# Designing a nanobody against a bacterial sugar transferase

The starting design is a nanobody (VHH) with no reliably modelled position on its target, the bacterial enzyme undecaprenyl-phosphate 4-deoxy-4-formamido-L-arabinose transferase. All structures and binding effects described here are computed, not measured.

Target sequence: MPEDSASWYPELLSIVIPCFNEEATLGQVLDRVRSAPPVDMHRQIIVVDDGSTDASVAIAEAVPSDATTRIEVIRQPSNQGKGAAVRAGLARAQGDLVIIQDADLEYDPDDYPALLAPFSDPEVHVVYGSRILGSRNSSYWQYYWGGRLVTFVANLLYGSHLTDEPTCYKVFRRELIQSIPLEAVGFEFCPEVTAKLLRRRIPIHEVPIRYHPRSFEEGKKISWRDGLIAIKTLWRHRWS

Starting nanobody: EVQLVESGGGLVQAGGSLRLSCVASGISFRPSFTAWYRQPPGNERDWVATIGDKKIFYADSVKGRFTVSRDNAKNTLYLQMNSLEPEDTATYYCWDNRKMIWGQGTLVTVSS

The two are predicted to dock like this:
């Protein structure tokens, strides 16, 4: 017999959704996450509200739990940053695997099976979804100069071969990620976790994913500043 | 140099079958994760199936109709597609996790 084919995916997936003033998209994100394949997989959805002043919390709290899906809402006392929100969600995660899911429509939960499949190998502990591997869109290129530089710096400093370090779609075995001390409060969460994984010589696997960026005018000019912070974070953790 | 070359695409009637092949050179498929993706006309690439060391995973839309197998001696990945439907029309790509590379693709057209 193929051994325990009933356990080819995790018994429980924890989905951490940091949220700050996303009333326009959060409801749709939650609908997609609840219905994402595999359809019979149990999931713990942890929405971490980072001090929203719009209807975000009300939207999250209105979504019912059911037999396979539990919705939890954590309310931060004020806006403390995306990294702090993610860390709060990671601390509450109870699933075998944990994924980070932004509260916008840029990342597609239909990619979950591709992201989860490598974990059938017990030696796989970390999978990133690579937007670079999955896309050839020219507007994608415009958003990615900073991300490509950050990824290049990570590869140079740590001897790795990543293609998309800043990706939101990072999947971890829960016990692993909870065992890594993280201190980031803002966007430097991504480079911090990557640096600490690479310092521990934990392989990071990548799979192609879809990415639906907002229009160019919705892109932030401050992404350049975020790139500099990411590089500083990678440098800082190389030696500690 | 590492290359992946897909073949076996073509035109087939709905309900028909095709078998796709992906031949690797410069890398062994084992022990690596390899996958089939497809890109329907005018759409983004969709994940179809992944074969790892011990288990094979399928997208819900193809489960029960498509079968992946691997011949390590020939360094070839196969995708057997049965009960084809018009929505299966796409360019099918082989992808290798170890080297993070794509093949050139092979077109499958399913007519109603």
């Amino acid at each position: 017999m193929p051994e325990d084919s009933a356990s080819w995916y995790p018994e429980l997936l924890s989905i951490v959704i940091p949220c700050f003033n996303e009333e326009a998209t959060l409801g749709q994100v939650l609908d997609r996450v609840r219905s994402a394949p595999p359809v019979d997989m149990h999931r713990q959805i942890i929405v971490v509200d980072d001090g929203s002043t719009d209807a975000s919390v009300a939207i999250a709290e209105a979504v019912p739990s059911d037999a396979t899906t539990r919705i939890e809402v954590i309310r931060q006392p004020s806006n403390q940053g995306k990294g702090a929100a993610v860390r709060a969600g990671l601390a509450r995660a109870q699933g075998d695997l944990v994924i980070i899911q932004d509260a916008d429509l840029e990342y597609d939960p239909d990619d979950y099976p591709a992201l989860l499949a490598p974990f059938s190998d017990p030696e796989v502990h970390v999978v990133y979804g690579s937007r670079i591997l999955g896309s050839r869109n020219s507007s994608y290129w415009q958003y990615y100069w900073g991300g490509r530089l950050v990824t290049f710096v990570a590869n140079l400093l740590y001897g790795s071969h990543l293609t998309d370090e800043p990706t939101c779609y990072k999947v971890f075995r829960r016990e692993l990620i909870q065992s890594i001390p993280l201190e980031a409060v803002g966007f430097e969460f991504c480079p911090e976790v990557t640096a600490k994984l690479l310092r521990r010589r934990i392989p990071i696997h990548e799979v192609p994913i879809r990415y639906h960026p907002r229009s160019f005018e919705e892109g932030k000019k401050i992404s350049w500043r975020d790139g500099l912070i990411a590089i500083k974070t990678l440098w800082r953790h190389r030696w500690s | 140099e590492v290359q992946l070359v897909e073949s076996g695409g073509g035109l087939v009637q709905a309900g028909g079958s095709l078998r796709l092949s992906c031949v690797a050179s410069g890398i062994s498929f084992r022990p690596s994760f390899t996958a089939w993706y497809r890109q329907p006309p005018g759409n983004e690439r969709d994940w179809v199936a992944t074969i790892g060391d011990k288990k094979i995973f399928y997208a819900d839309s193809v489960k029960g109709r498509f079968t992946v197998s691997r011949d390590n001696a020939k360094n070839t990945l196969y995708l057997q597609m049965n009960s084809l439907e018009p929505e299966d029309t796409a360019t099918y790509y082989c992808w290798d996790n170890r080297k993070m590379i794509w093949g050139q693709g092979t077109l499958v057209t399913v007519s109603s």

Residues are numbered sequentially along each chain, not by an antibody scheme. Each step changes the baseline, meaning the best design so far, and every substitution is in the nanobody.

## The three CDR loops

Step 1. What does D53R+K55Y do in CDR2?

Prediction: The pair underperforms in silico. It removes an acid and adds an aromatic ring, but neither version has a dependable placement, so contacts cannot explain the result.

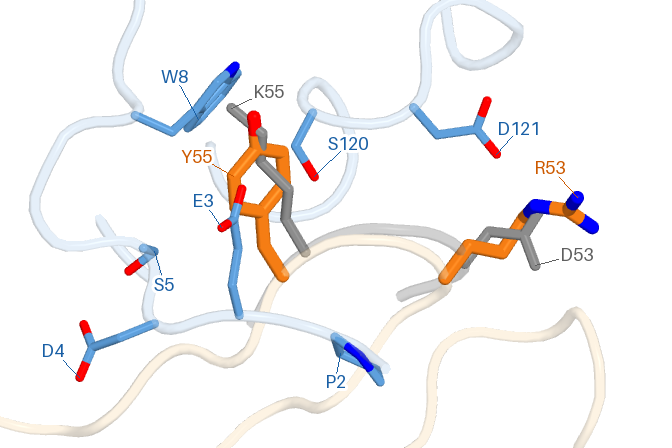
D53R+K55Y near target Glu3, Trp8, Ser120 and Asp121, with old side chains gray, new ones orange and target residues blue. Each close-up shows one of several predicted models, with close polar atoms joined by dashes; the text counts only contacts that most of the models share.

Step 2. What if F33E+F57E puts acids in CDR1 and CDR2?

Prediction: Predicted binding is weaker, and the placement stays uncertain. Trading two hydrophobic rings for charges that are costly to bury may be responsible.

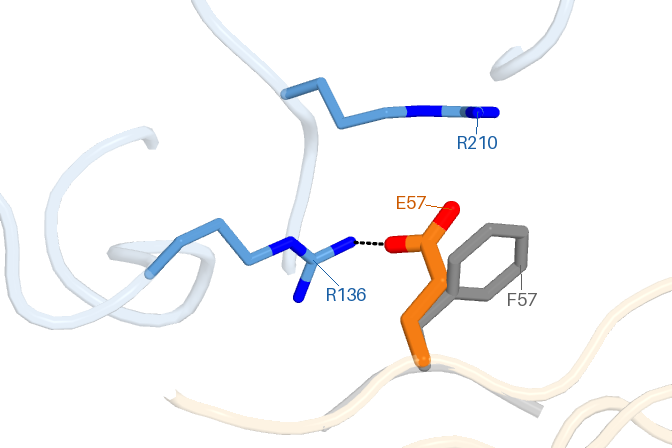
F57E near target Arg136 and Arg210, with the old binder overlaid on the new pose.

Step 3. How does K55L+N97R fare?

Prediction: This is a predicted loss. In effect, a positive charge moves from CDR2 to CDR3, and no trustworthy interface emerges.

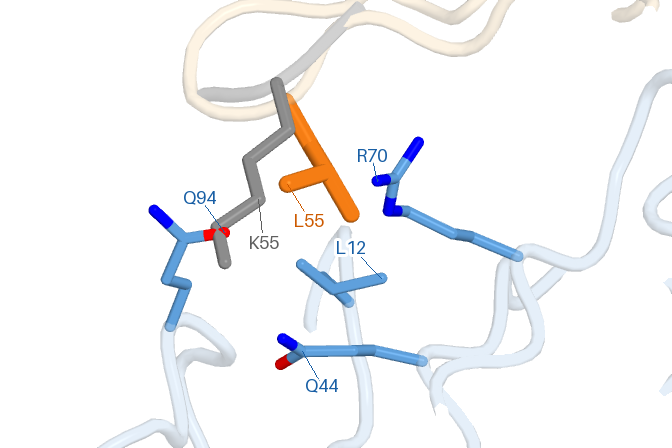
K55L near target Leu12, Gln44 and Arg70, with the old binder overlaid on the new pose.

Step 4. What does F57W do on its own?

Prediction: Predicted affinity falls. The larger CDR2 ring offers more surface to bury, yet the nanobody still finds no definite position.

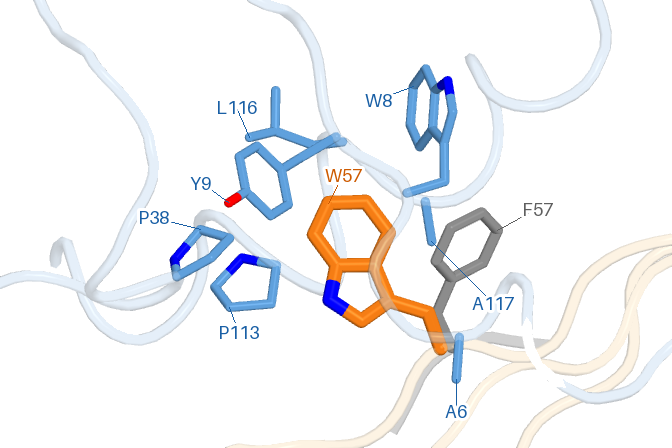
F57W near target Trp8, Tyr9 and Ala117.

Step 5. What follows from F33W+N97G?

Prediction: The combination is predicted to be harmful. It enlarges a CDR1 ring and removes a CDR3 side chain, but with the pose unresolved, neither can be singled out.

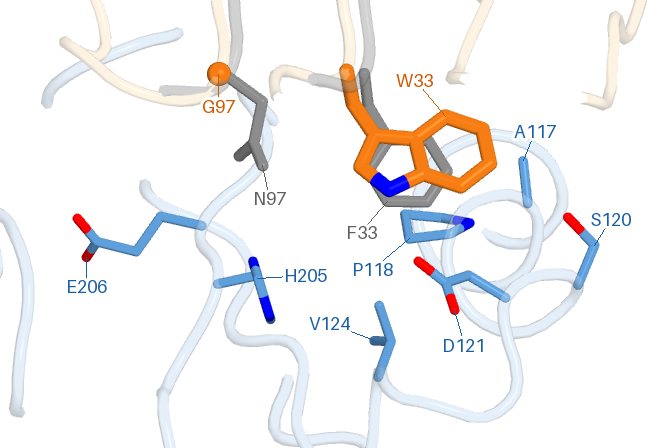
F33W+N97G near target Pro118, His205 and Glu206.

Step 6. And F33W+K55R?

Prediction: This also underperforms in silico, again without a reliable pose. Trp33 appears in both losing pairs, though never alone.

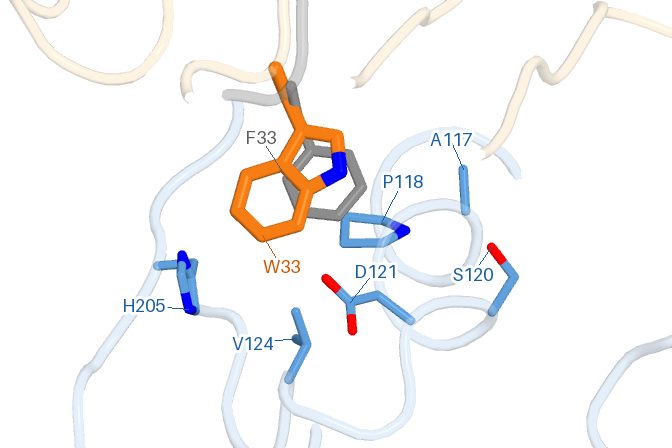
F33W near target Ala117, Pro118 and His205.

Step 7. What is the effect of F33Y+W95L?

Prediction: Modelled binding weakens. CDR1 gains a hydroxyl and CDR3 loses a broad ring, but there are no dependable contacts to interpret.

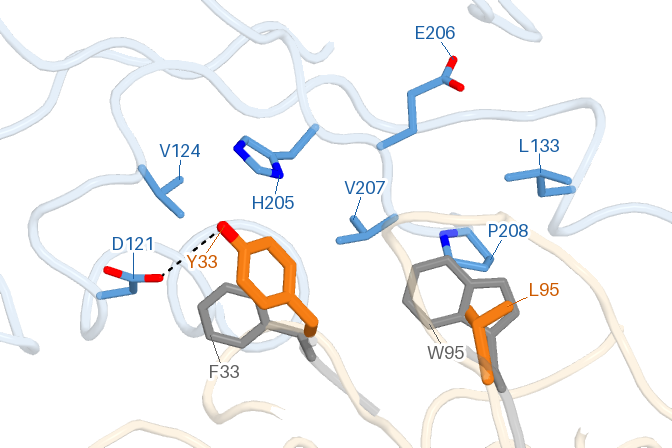
F33Y+W95L near target His205, Val207 and Pro208.

Step 8. How does F33T+M100L compare?

Prediction: It is a predicted loss. Branched side chains in CDR1 and CDR3 leave the placement in doubt, and the starting design remains the baseline.

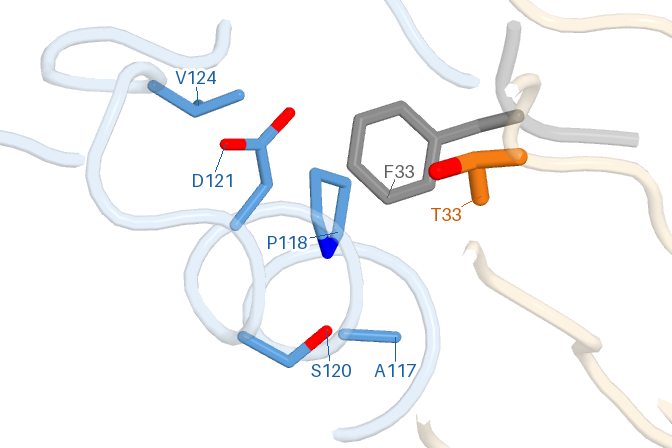
F33T near target Ala117, Pro118 and Val124.

## CDR2 and the surrounding face

Step 9. What does G52T do in CDR2?

Prediction: Predicted affinity rises, and this becomes the baseline. The nanobody now has a definite modelled position, with its Thr52 hydrogen-bonded to Ser120 on a target helix. Threonine supplies a hydroxyl and restricts the backbone more than glycine does, and either could help settle the loop.

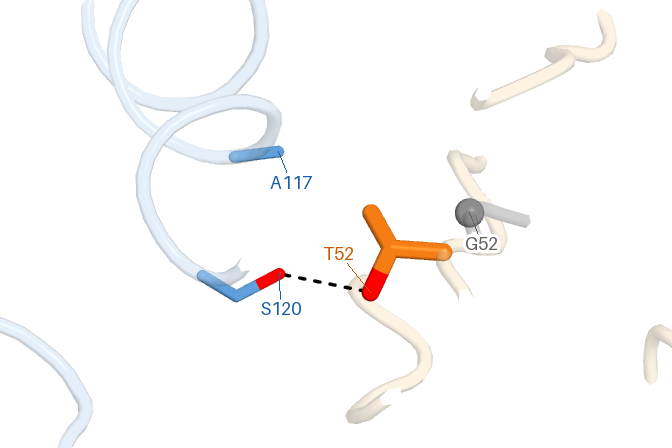
G52T near target Ala117 and Ser120.

Step 10. What happens with F33Y+F57K?

Prediction: Predicted binding is weaker. In the baseline, nanobody Phe33 rests against target Pro118 and Val207, while Phe57 lies against target Ala117 and Ser120. Altering both makes the pose uncertain again, perhaps because that largely nonpolar packing is disturbed.

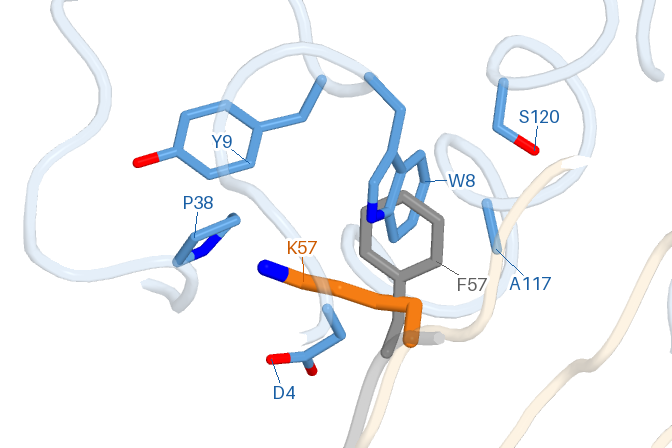
F57K near target Tyr9, Ala117 and Ser120.

Step 11. What about T50F+F57L, both in CDR2?

Prediction: The predicted loss is large. Nanobody Thr50 and Phe57 both touch target Ala117 beforehand, and no reliable placement survives. A bulky ring at 50 may crowd the helix, though the leucine could also contribute.

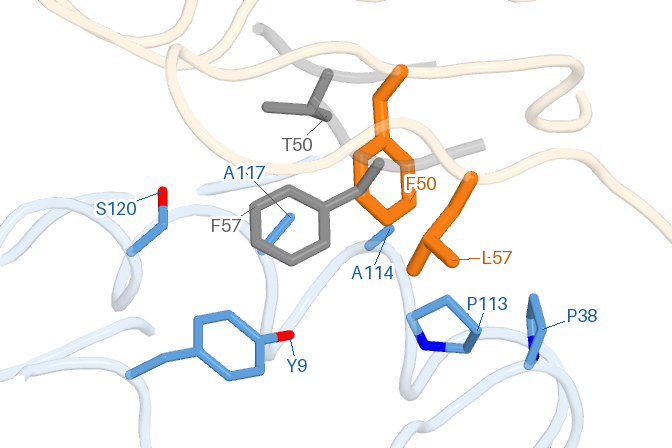
T50F+F57L near target Pro113, Ala114 and Ala117.

Step 12. How does F57Q+W95F fare?

Prediction: Predicted affinity falls sharply, and the pose becomes unclear. In the baseline, Trp95 of CDR3 covers the target strand at Glu206, Val207 and Pro208. Shrinking it while replacing Phe57 plausibly loosens the hold on strand and helix together.

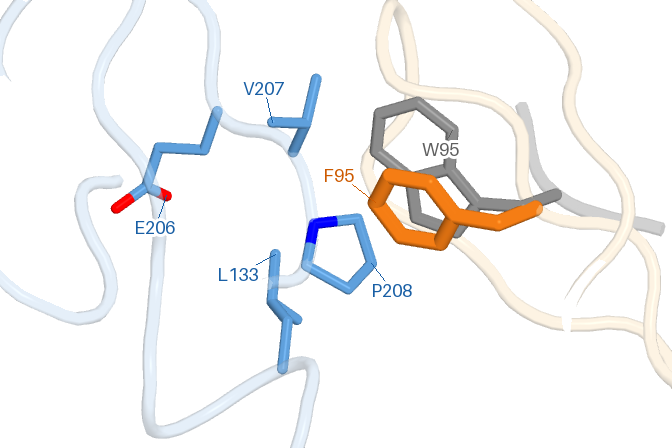
W95F near target Leu133, Glu206, Val207 and Pro208.

Step 13. What does K55R do alone?

Prediction: It underperforms in silico. Nanobody Lys55 leans against target Tyr9, whereas the arginine version has no settled placement. The charge is unchanged, so shape may matter, but the contacts do not show how.

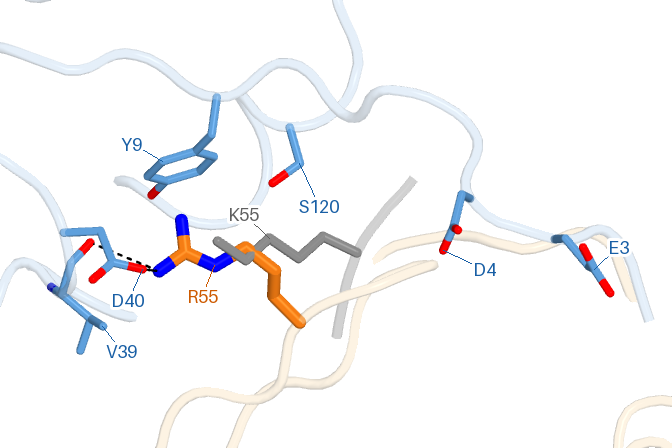
K55R near target Tyr9, Asp40 and Ser120.

## CDR2, CDR3 and the target's loops

Step 14. What comes of D53R+N97G?

Prediction: The pair outperforms the baseline in silico and is carried forward. Nanobody Asp53 only grazed target Pro2, but Arg53 forms salt bridges with target Asp121 and Glu123. In CDR3, Gly97 gives up the hydrogen bond from Asn97 to target His205. Elsewhere, nanobody Lys55 meets target Ser120, and Met100 meets target Leu133.

Matching an acidic loop is a plausible reason for the gain, although neither substitution is isolated. Each appeared in a losing pair before Thr52 was present, so context seems to matter.

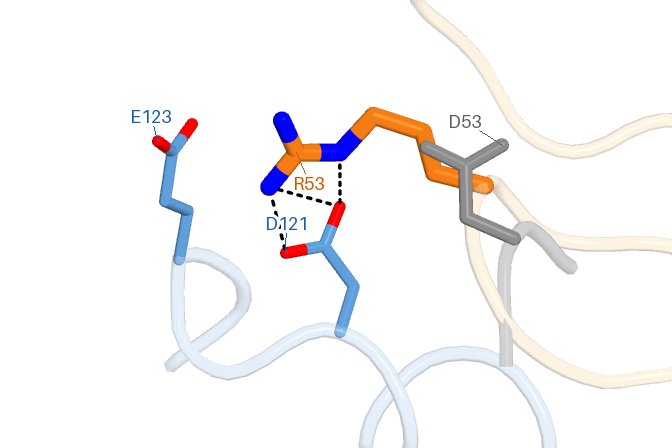
D53R near target Asp121 and Glu123.

Step 15. What does F57Y+M100K change?

Prediction: Predicted binding is stronger, giving a new baseline. Nanobody Tyr57 keeps the contacts with target Ala117 and Ser120, and trades Ser5 and Trp8 for Tyr9 and Val39. Like the methionine, Lys100 lies along target Leu133 and Glu206, but it adds a salt bridge to Glu206 and a hydrogen bond to the backbone of target His161.

Lysine probably suits this site because it pairs a nonpolar stem with a charged tip, though the tyrosine may share the credit. Nanobody Glu44 also reaches target His212, while Lys55 leaves target Ser120.

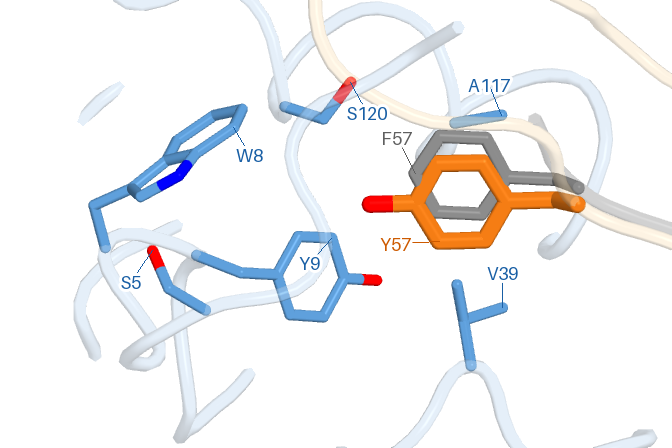
F57Y near target Tyr9, Val39, Ala117 and Ser120.

Step 16. What happens with K55Y+Y57R?

Prediction: This is a predicted gain, and both substitutions are kept. The salt bridge to target Asp40 passes from nanobody Lys55 to Arg57, which still touches target Tyr9 and Ala117 but leaves Val39 and Ser120. Tyr55 spreads across target Ser5, Trp8, Ser120, Asp121 and Pro122. The ring and the charge seem better placed after swapping positions.

Nanobody Trp47 gains contact with target Ala117, and Asp60 hydrogen-bonds to the backbone of target Val39. Nanobody Thr52 exchanges its Ser120 hydrogen bond for contact with target Asp121, and Lys54 leaves target Pro122.

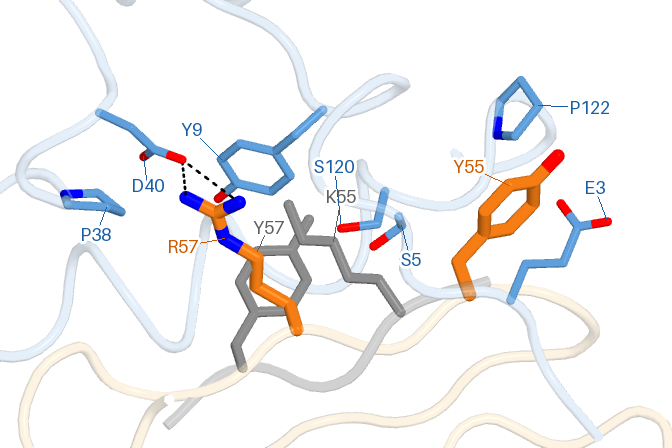
K55Y+Y57R near target Ser5, Tyr9, Asp40 and Pro122.

Step 17. What does R98N+K100S do in CDR3?

Prediction: Predicted affinity falls, so the baseline stands. Nanobody position 98 has no lasting target contact either way. Ser100 still touches target Leu133 but loses the bonds to Glu206 and His161, the likeliest cause. Nanobody Arg57 also loses its salt bridge to target Asp40, while Ile56 gains contact with target Glu3.

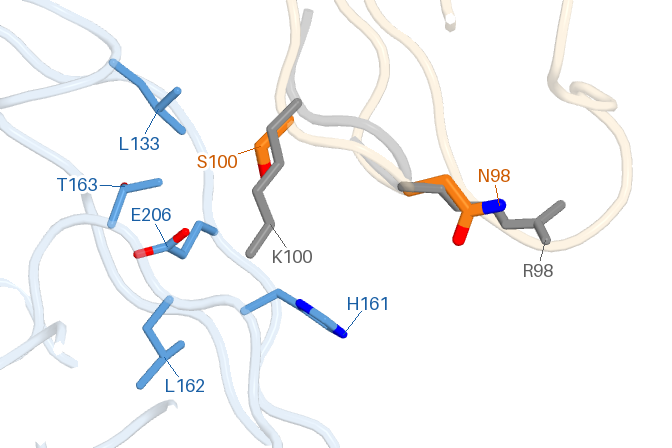
R98N+K100S near target Leu133, His161 and Glu206.

## The whole interface

The best design comes from step 16 and carries G52T+D53R+K55Y+F57R+N97G+M100K. It far outperforms the start in silico, and its interface is predicted with confidence.

Final nanobody: EVQLVESGGGLVQAGGSLRLSCVASGISFRPSFTAWYRQPPGNERDWVATITRKYIRYADSVKGRFTVSRDNAKNTLYLQMNSLEPEDTATYYCWDGRKKIWGQGTLVTVSS

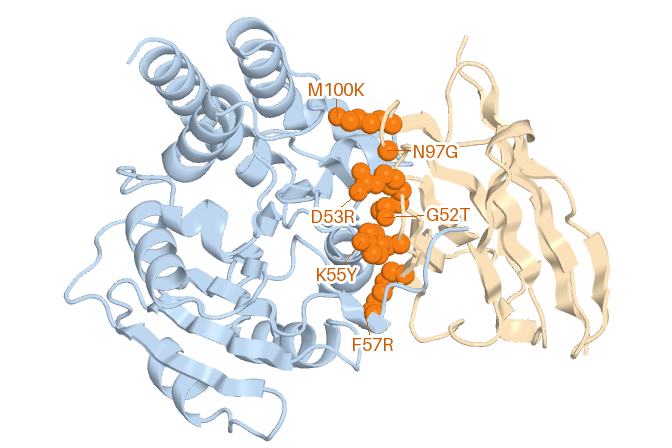
The final complex, with the target pale blue, the binder pale orange and side chains that differ from the start as orange spheres.

The predictions favor a binder that covers the target's helix and strand with largely nonpolar surface and meets nearby acids with long, positive side chains.

Along the target helix from Pro113 to Ser120 and the loop after it, they favor nanobody Trp47, small threonines at 50 and 52, and a tyrosine ring at 55 that also reaches target Trp8. Along the strand, nanobody Phe33 meets target His205, while Tyr37, Trp95 and Trp102 gather around target Pro208.

The favored charge pairs are nanobody Arg57 with target Asp40, Lys100 with target Glu206, and framework Asp46 with target Arg210. Arg53 is retained, but its salt bridges are not among the final contacts, so its role is less certain. Nanobody Glu44 and Arg45 sit near like charges, target Asp108 and Arg136 respectively, and remain untested.

The predictions argue against replacing Phe33 or Trp95, adding bulk at 50 or shortening Lys100, although all of that evidence comes from paired substitutions. Arginine at 55 and tryptophan at 57 each underperform as single changes on earlier baselines. Above all, the predictions favor choosing positions 55 and 57 together, with the ring at 55 and the positive charge at 57.